User: Here is a PaaI family thioesterase from a Dehalococcoidales bacterium, with a 78-residue minibinder.

Target: MPTSKENKEQQISLLTDKIKTEPITSFLQSEILEISEGYSRVSLVMRPEFQNFHGIVFGGIIMSLADQAFGSASNSMAYPSVASNLNVYFIASAKVGDTLTAEGRVIKSGRKAGFTEVTVVNQDNKLVARATGVTIPTKQGE

Starting binder: FNVDGVDVKIEIIEDNGKIVYMQVKLFAKGVVDEAKKLAQKIADELSKYASVNVNMVEDDDGEILIVIEALFIKSAFQ

Computed backbone of the complex, before any changes:
Amino acid sequence: MPTSKENKEQQISLLTDKIKTEPITSFLQSEILEISEGYSRVSLVMRPEFQNFHGIVFGGIIMSLADQAFGSASNSMAYPSVASNLNVYFIASAKVGDTLTAEGRVIKSGRKAGFTEVTVVNQDNKLVARATGVTIPTKQGE
Amino acid sequence: FNVDGVDVKIEIIEDNGKIVYMQVKLFAKGVVDEAKKLAQKIADELSKYASVNVNMVEDDDGEILIVIEALFIKSAFQ
């Protein structure tokens, strides 16, 4: 029987493959840079089709990137988990051509609920967005 | 930092010398009511200056995490 540590590493490996092949990852063209226990790092280049009519990146795209990091980190700690809420705070605008990097970090992982934070920075390490949310561990396929 | 059994951690993010975001984490075990009372007081005070959100994660073993977030700059985005 594999050890508890070997099982976690295998779960994270399988999770990473699932996330890399998710249709949303292909649609966004985001890059999964790292998933480890309670942590994620995802990047996305801001394409012209992501801009709003003011020429800045649409907030929903930034939220989508943050949600990928959020779900990746939370599921690496308690799989499977579903989001109860995600709050996104837009700190600075993003422009076409920016590379945004979202980092997800699990702050609390309990039997009833977990709490995860995300920071989104641009290529100059300037904070673009902050996100936080609650996840609910679920039992599936017993 | 601890107040009556409640561990308090504060994060402040500034831009050009102005506070744009503040987060207060309250972590407690066995003093959930004290943590909730402190959270309410902090949220009420911050709401005078910012948009405030409060999340709570409470476990069966009497642990609670309360996260208060305040945004001092609104609406640069769609």

How does the binder sit?

Advisor: Its strands lie against a site made largely of target strands. Binder Tyr21, Glu69 and Leu71 surround target Tyr89, while binder Val57, Leu65 and Val67 cover target Phe115. Acidic binder residues pair with target Lys108, Lys112 and Arg130. All structures and outcomes here are computed, not measured.

User: What do Y21F, E63D, F77S and Q78N do?

Advisor: Predicted affinity is essentially unchanged, so the start remains the baseline. Phe21 loses the hydrogen bond to target Arg130 but still touches it and Tyr89. Asp63 keeps the salt bridge to target Lys108.

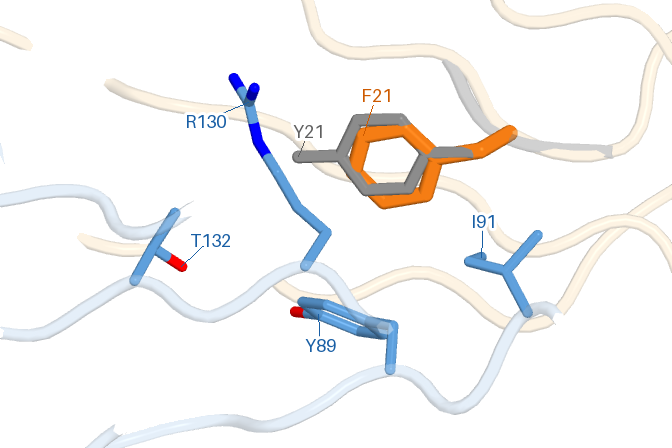
Y21F near target Tyr89 and Arg130, with the old side chain gray, the new one orange and target residues blue. Each close-up shows one of several predicted models, with close polar atoms joined by dashes; the discussion ignores those that don't recur across predictions.

User: And N55W, D60Y, E63Q and L71T?

Advisor: This trial scores far below the baseline. Trp55 gives up the hydrogen bond to target Asn85, while Tyr60 and Gln63 lose salt bridges to target Lys112 and Lys108. Added bulk apparently cannot replace those polar links.

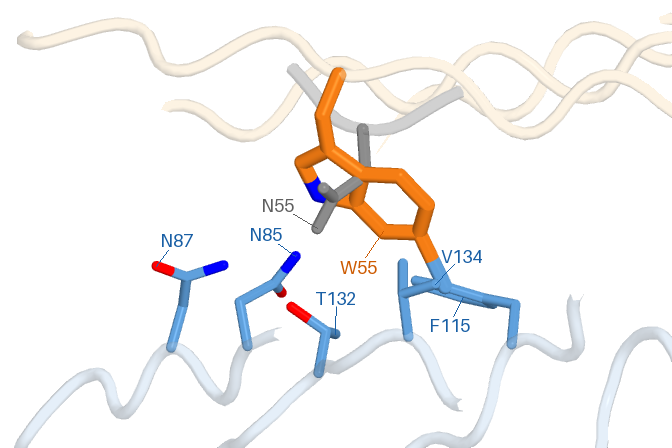
N55W near target Asn85, Phe115 and Val134.

User: What about I13E, Q23L, D59E and F77Y?

Advisor: Predicted affinity increases, and all are carried into the baseline. Glu13 adds a salt bridge to target Arg130. Position 59 trades its bridge to target Lys108 for hydrogen bonds to the backbone of Arg111, Lys112 and Ala113, plausibly through glutamate's longer reach. Leu23 drops a hydrogen bond to target Glu117, and binder Ser51 gains bonds to target Tyr89. No edit can be credited alone.

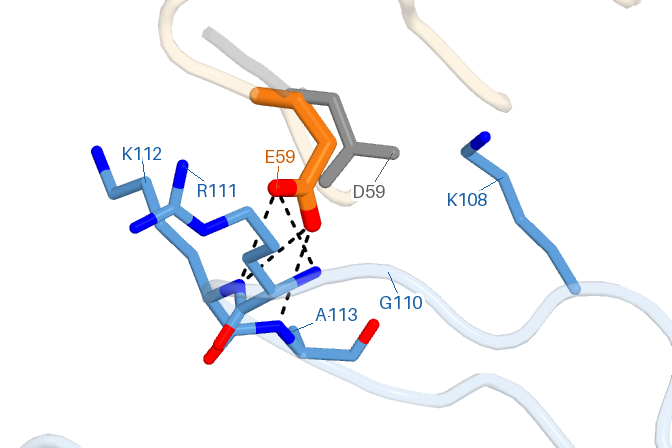
D59E beside target Lys108 and the Gly110 to Ala113 loop.

User: How do E11D, F27Q, S51G and E69R fare?

Advisor: They rank far lower. Gly51 loses the hydrogen bonds to target Tyr89, and Gln27 only grazes target Ile107. Arg69 gains backbone bonds but brings positive charge near target Arg130, which may be unfavorable.

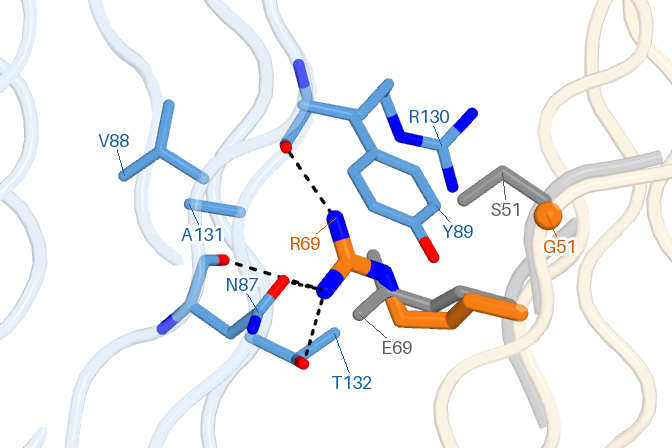
E69R and S51G around target Asn87, Tyr89 and Arg130.

User: What happens with E11S, D60L, A76G and Y77F?

Advisor: They are expected to reduce affinity. Salt bridges to target Arg130 and Lys112 disappear at binder positions 11 and 60, and Gly76 loses hold of target Phe90 and Ala92.

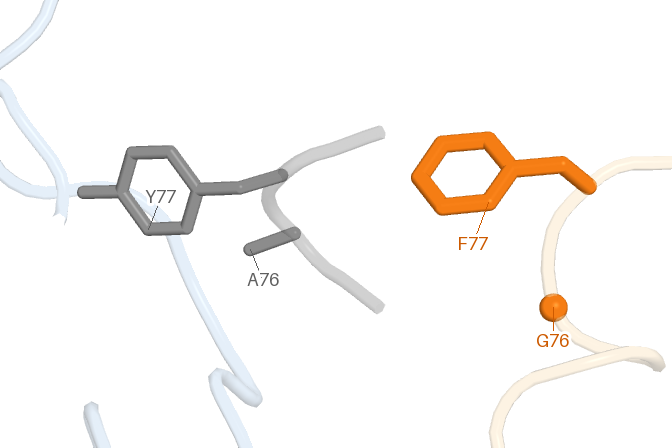
Y77F and A76G, with the old binder overlaid on the new pose and no target residue close enough to draw.

User: And Y21L, D60E, L65M and L71I?

Advisor: Predicted affinity decreases sharply. The edited residues keep their partners, and Glu60 even adds a bridge to target Arg111. However, binder Ser51 loses its bonds to target Tyr89, perhaps because the reshaped side chains shift the fit.

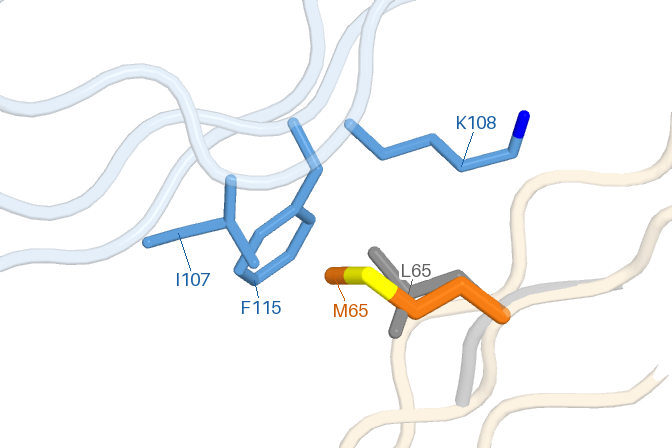
L65M against target Ile107, Lys108 and Phe115.

User: What comes of L23K, E58L, E63L and L71A?

Advisor: The design scores well below the baseline. Lys23 pairs with target Glu117 but sits near the like charge of Arg130. Leu63 still touches target Lys108 but cannot form a salt bridge.

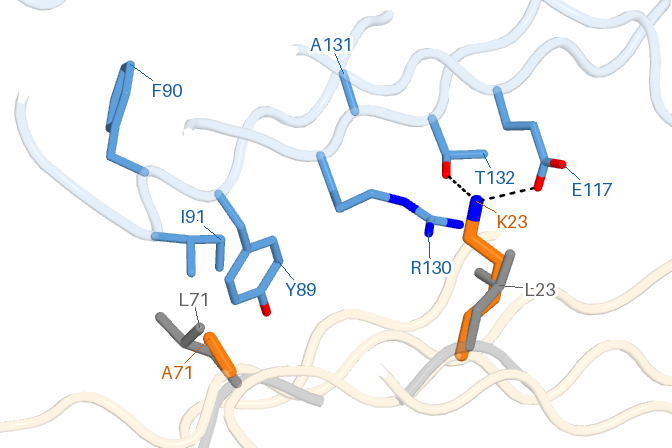
L23K and L71A near target Tyr89, Glu117 and Arg130.

User: How about E11Y, V20Y, D60Q and S75L?

Advisor: This set ranks much lower. Tyr11 and Gln60 still reach target Arg130 and Lys112, but without charge pairing. Tyr20 meets target Leu127, while binder Glu13 loses that contact.

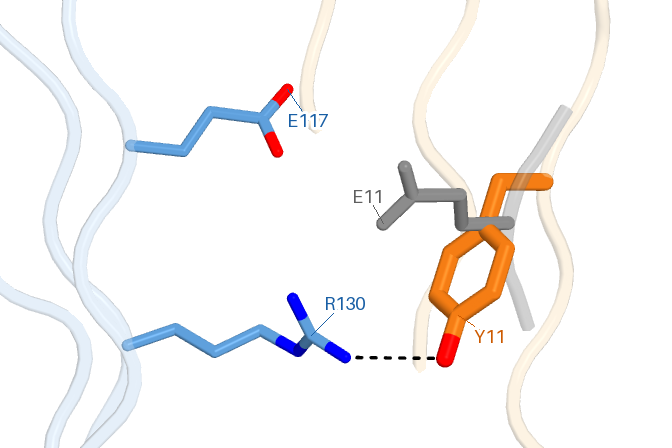
E11Y beside target Glu117 and Arg130.

User: And E11Q, K25I, V67L and E69R?

Advisor: These are expected to reduce affinity greatly. Gln11 turns a salt bridge with target Arg130 into a hydrogen bond. Leu67 adds contact with target Ile107, but together with Arg69 it may crowd the interface.

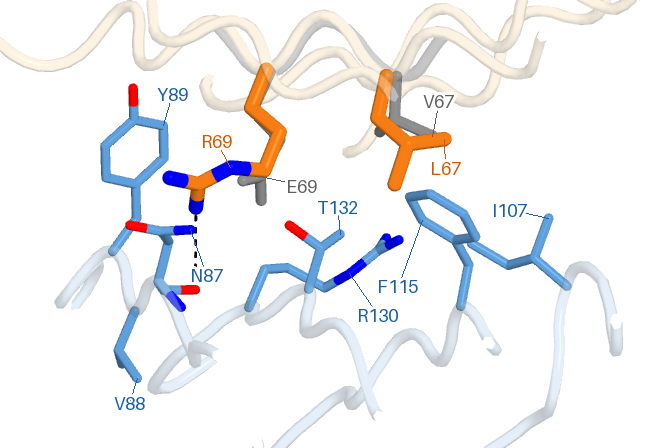
E69R and V67L facing target Tyr89, Phe115 and Thr132.

User: What do E11D, V20Q, F27M and A76N give?

Advisor: They rank about level, and the baseline stays. Asp11 loses the bridge to target Arg130, Met27 leaves target Ile107, and Asn76 leaves target Phe90 and Ala92. Those contacts therefore look dispensable, and their loss is a weak explanation for earlier declines.

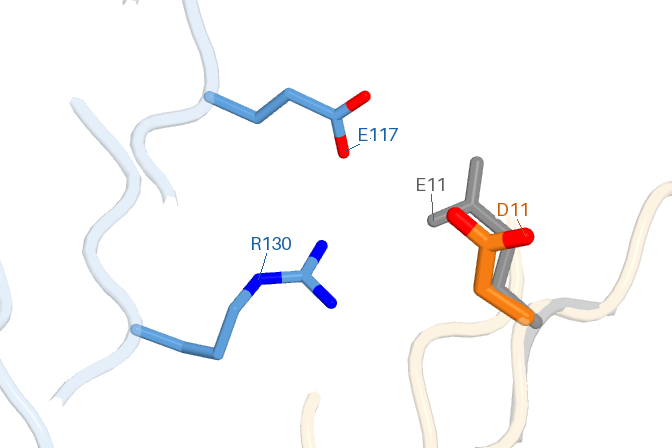
E11D near target Glu117 and Arg130.

User: What about F27A, E69P, I73M and S75G?

Advisor: Predicted affinity decreases. Pro69 loses the hydrogen bonds to target Asn87 and Thr132. Proline also lacks a backbone NH, so it may disturb the binder's strand.

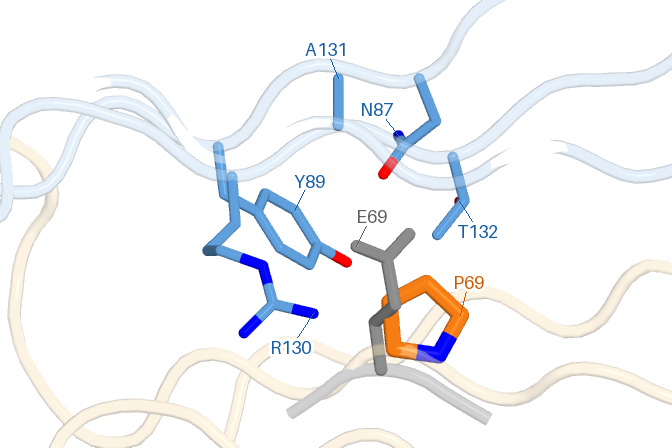
E69P near target Asn87, Tyr89 and Thr132.

User: And E11D, K25R, N55Q and E59R?

Advisor: The trial scores far below the baseline. Its placement is too uncertain to read contacts from. Arginine at 59 would plausibly suit the positively charged target loop poorly.

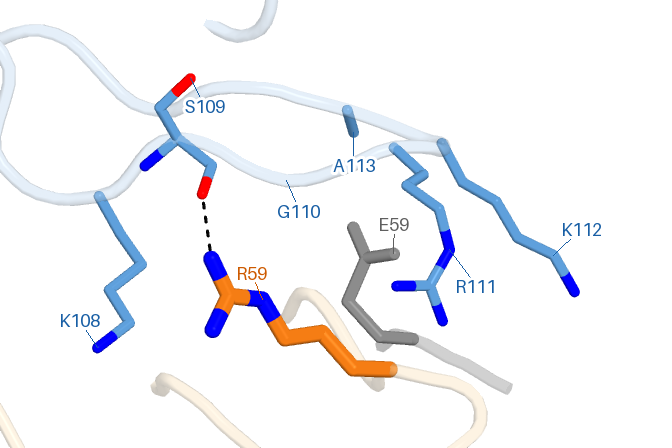
E59R with target Lys108 through Ala113.

User: How do L23S, E58D, L71Q and A76V compare?

Advisor: They rank lower. Asp58 gains a bridge to target Lys112, and Gln71 bonds to the backbone of target Phe90. Against that, Ser23 makes no lasting contact, and binder Ser51 loses its bonds to target Tyr89.

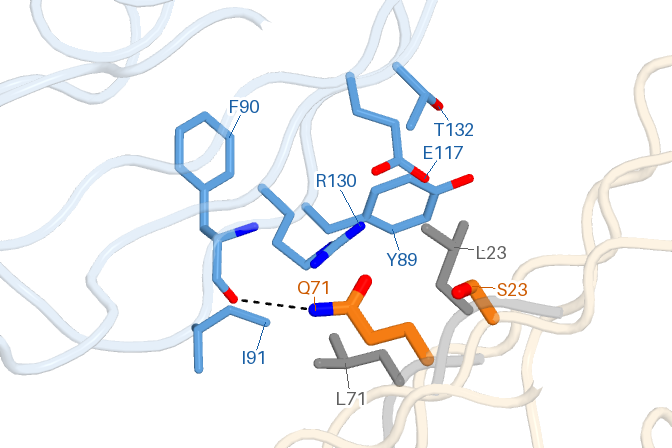
L71Q and L23S near target Tyr89, Phe90 and Glu117.

User: What follows from E13V, Y21W, F27A and N53E?

Advisor: Predicted affinity decreases steeply. Val13 forfeits the bridge to target Arg130, and Trp21 contacts target Tyr89 instead of Ile91. Binder Glu53 and Ser51 both lose their hydrogen bonds to target Tyr89, suggesting a looser fit there.

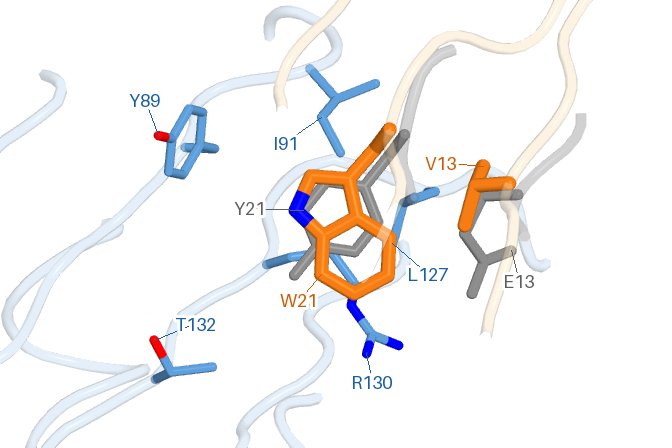
Y21W and E13V around target Tyr89, Leu127 and Arg130.

User: And V32Q, V67A, E69D and L71S?

Advisor: These are expected to enhance affinity, and they join the baseline. The shorter side chains keep their main partners: Ala67 touches target Phe115, Asp69 bonds to Thr132, and Ser71 meets Tyr89. Gln32 has no lasting target contact. Trimming these strand neighbors together may let the surfaces settle better, though L71A appeared in a much poorer trial, so smallness alone is no guarantee.

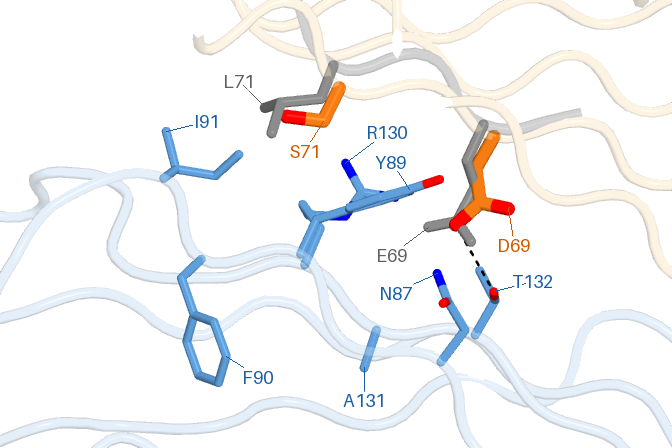
E69D and L71S near target Tyr89 and Thr132.

User: What do N55H, E59A, D69L and S71G do?

Advisor: They score far below the baseline. Ala59 loses the bonds to the target loop's backbone, and Leu69 cannot bond to target Thr132. His55 switches from target Asn85 to Asn87, while Gly71 hardly reaches Tyr89 and binder Ser51 lets go of it.

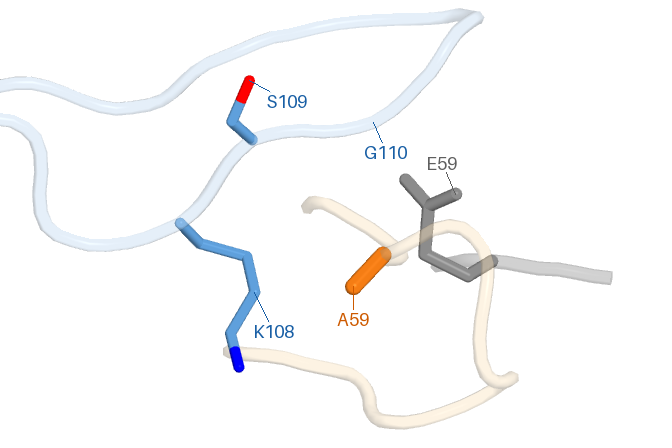
E59A near target Lys108, Ser109 and Gly110, with the old binder overlaid on the new pose.

User: Which design is best overall?

Advisor: The one carrying I13E, Q23L, V32Q, D59E, V67A, E69D, L71S and F77Y. It ranks far higher than the start, with a confidently predicted interface.

Final binder: FNVDGVDVKIEIEEDNGKIVYMLVKLFAKGVQDEAKKLAQKIADELSKYASVNVNMVEEDDGEILIAIDASFIKSAYQ

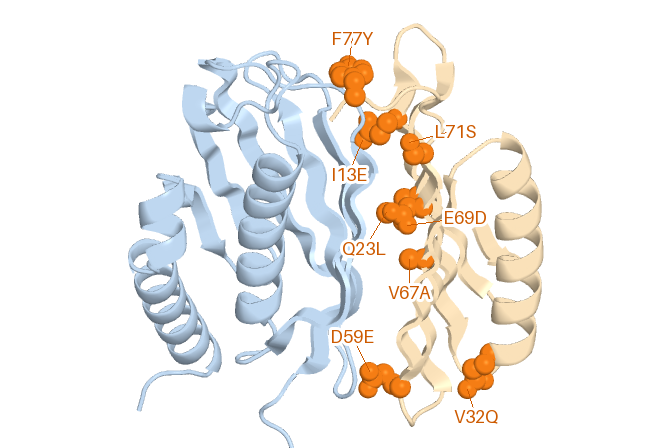
The final complex, with the target pale blue, the binder pale orange and side chains changed from the start as orange spheres.

User: So what does this target want?

Advisor: Edits came in groups, so each preference is an inference. The predictions favor small polar residues at binder 51 and 53, hydrogen bonding to target Tyr89. Every trial seen to lose such a bond from Ser51 ranks lower. They also favor an aromatic residue no larger than tyrosine at binder 21, Asn55 bonding to target Asn85, and nonpolar Val57 and Leu65 near target Val134 and Phe115. Compact Ala67, Asp69 and Ser71 work well together.

Acids suit the target's basic patches: binder Glu13 for Arg130, Glu59 for the backbone of the Arg111 to Ala113 loop, Asp60 for Lys112, and either acid at 63 for Lys108.

The predictions argue against arginine at binder 59 or 69, proline or leucine at 69, bulkier residues at 55, and removing the charge at 60 or 63.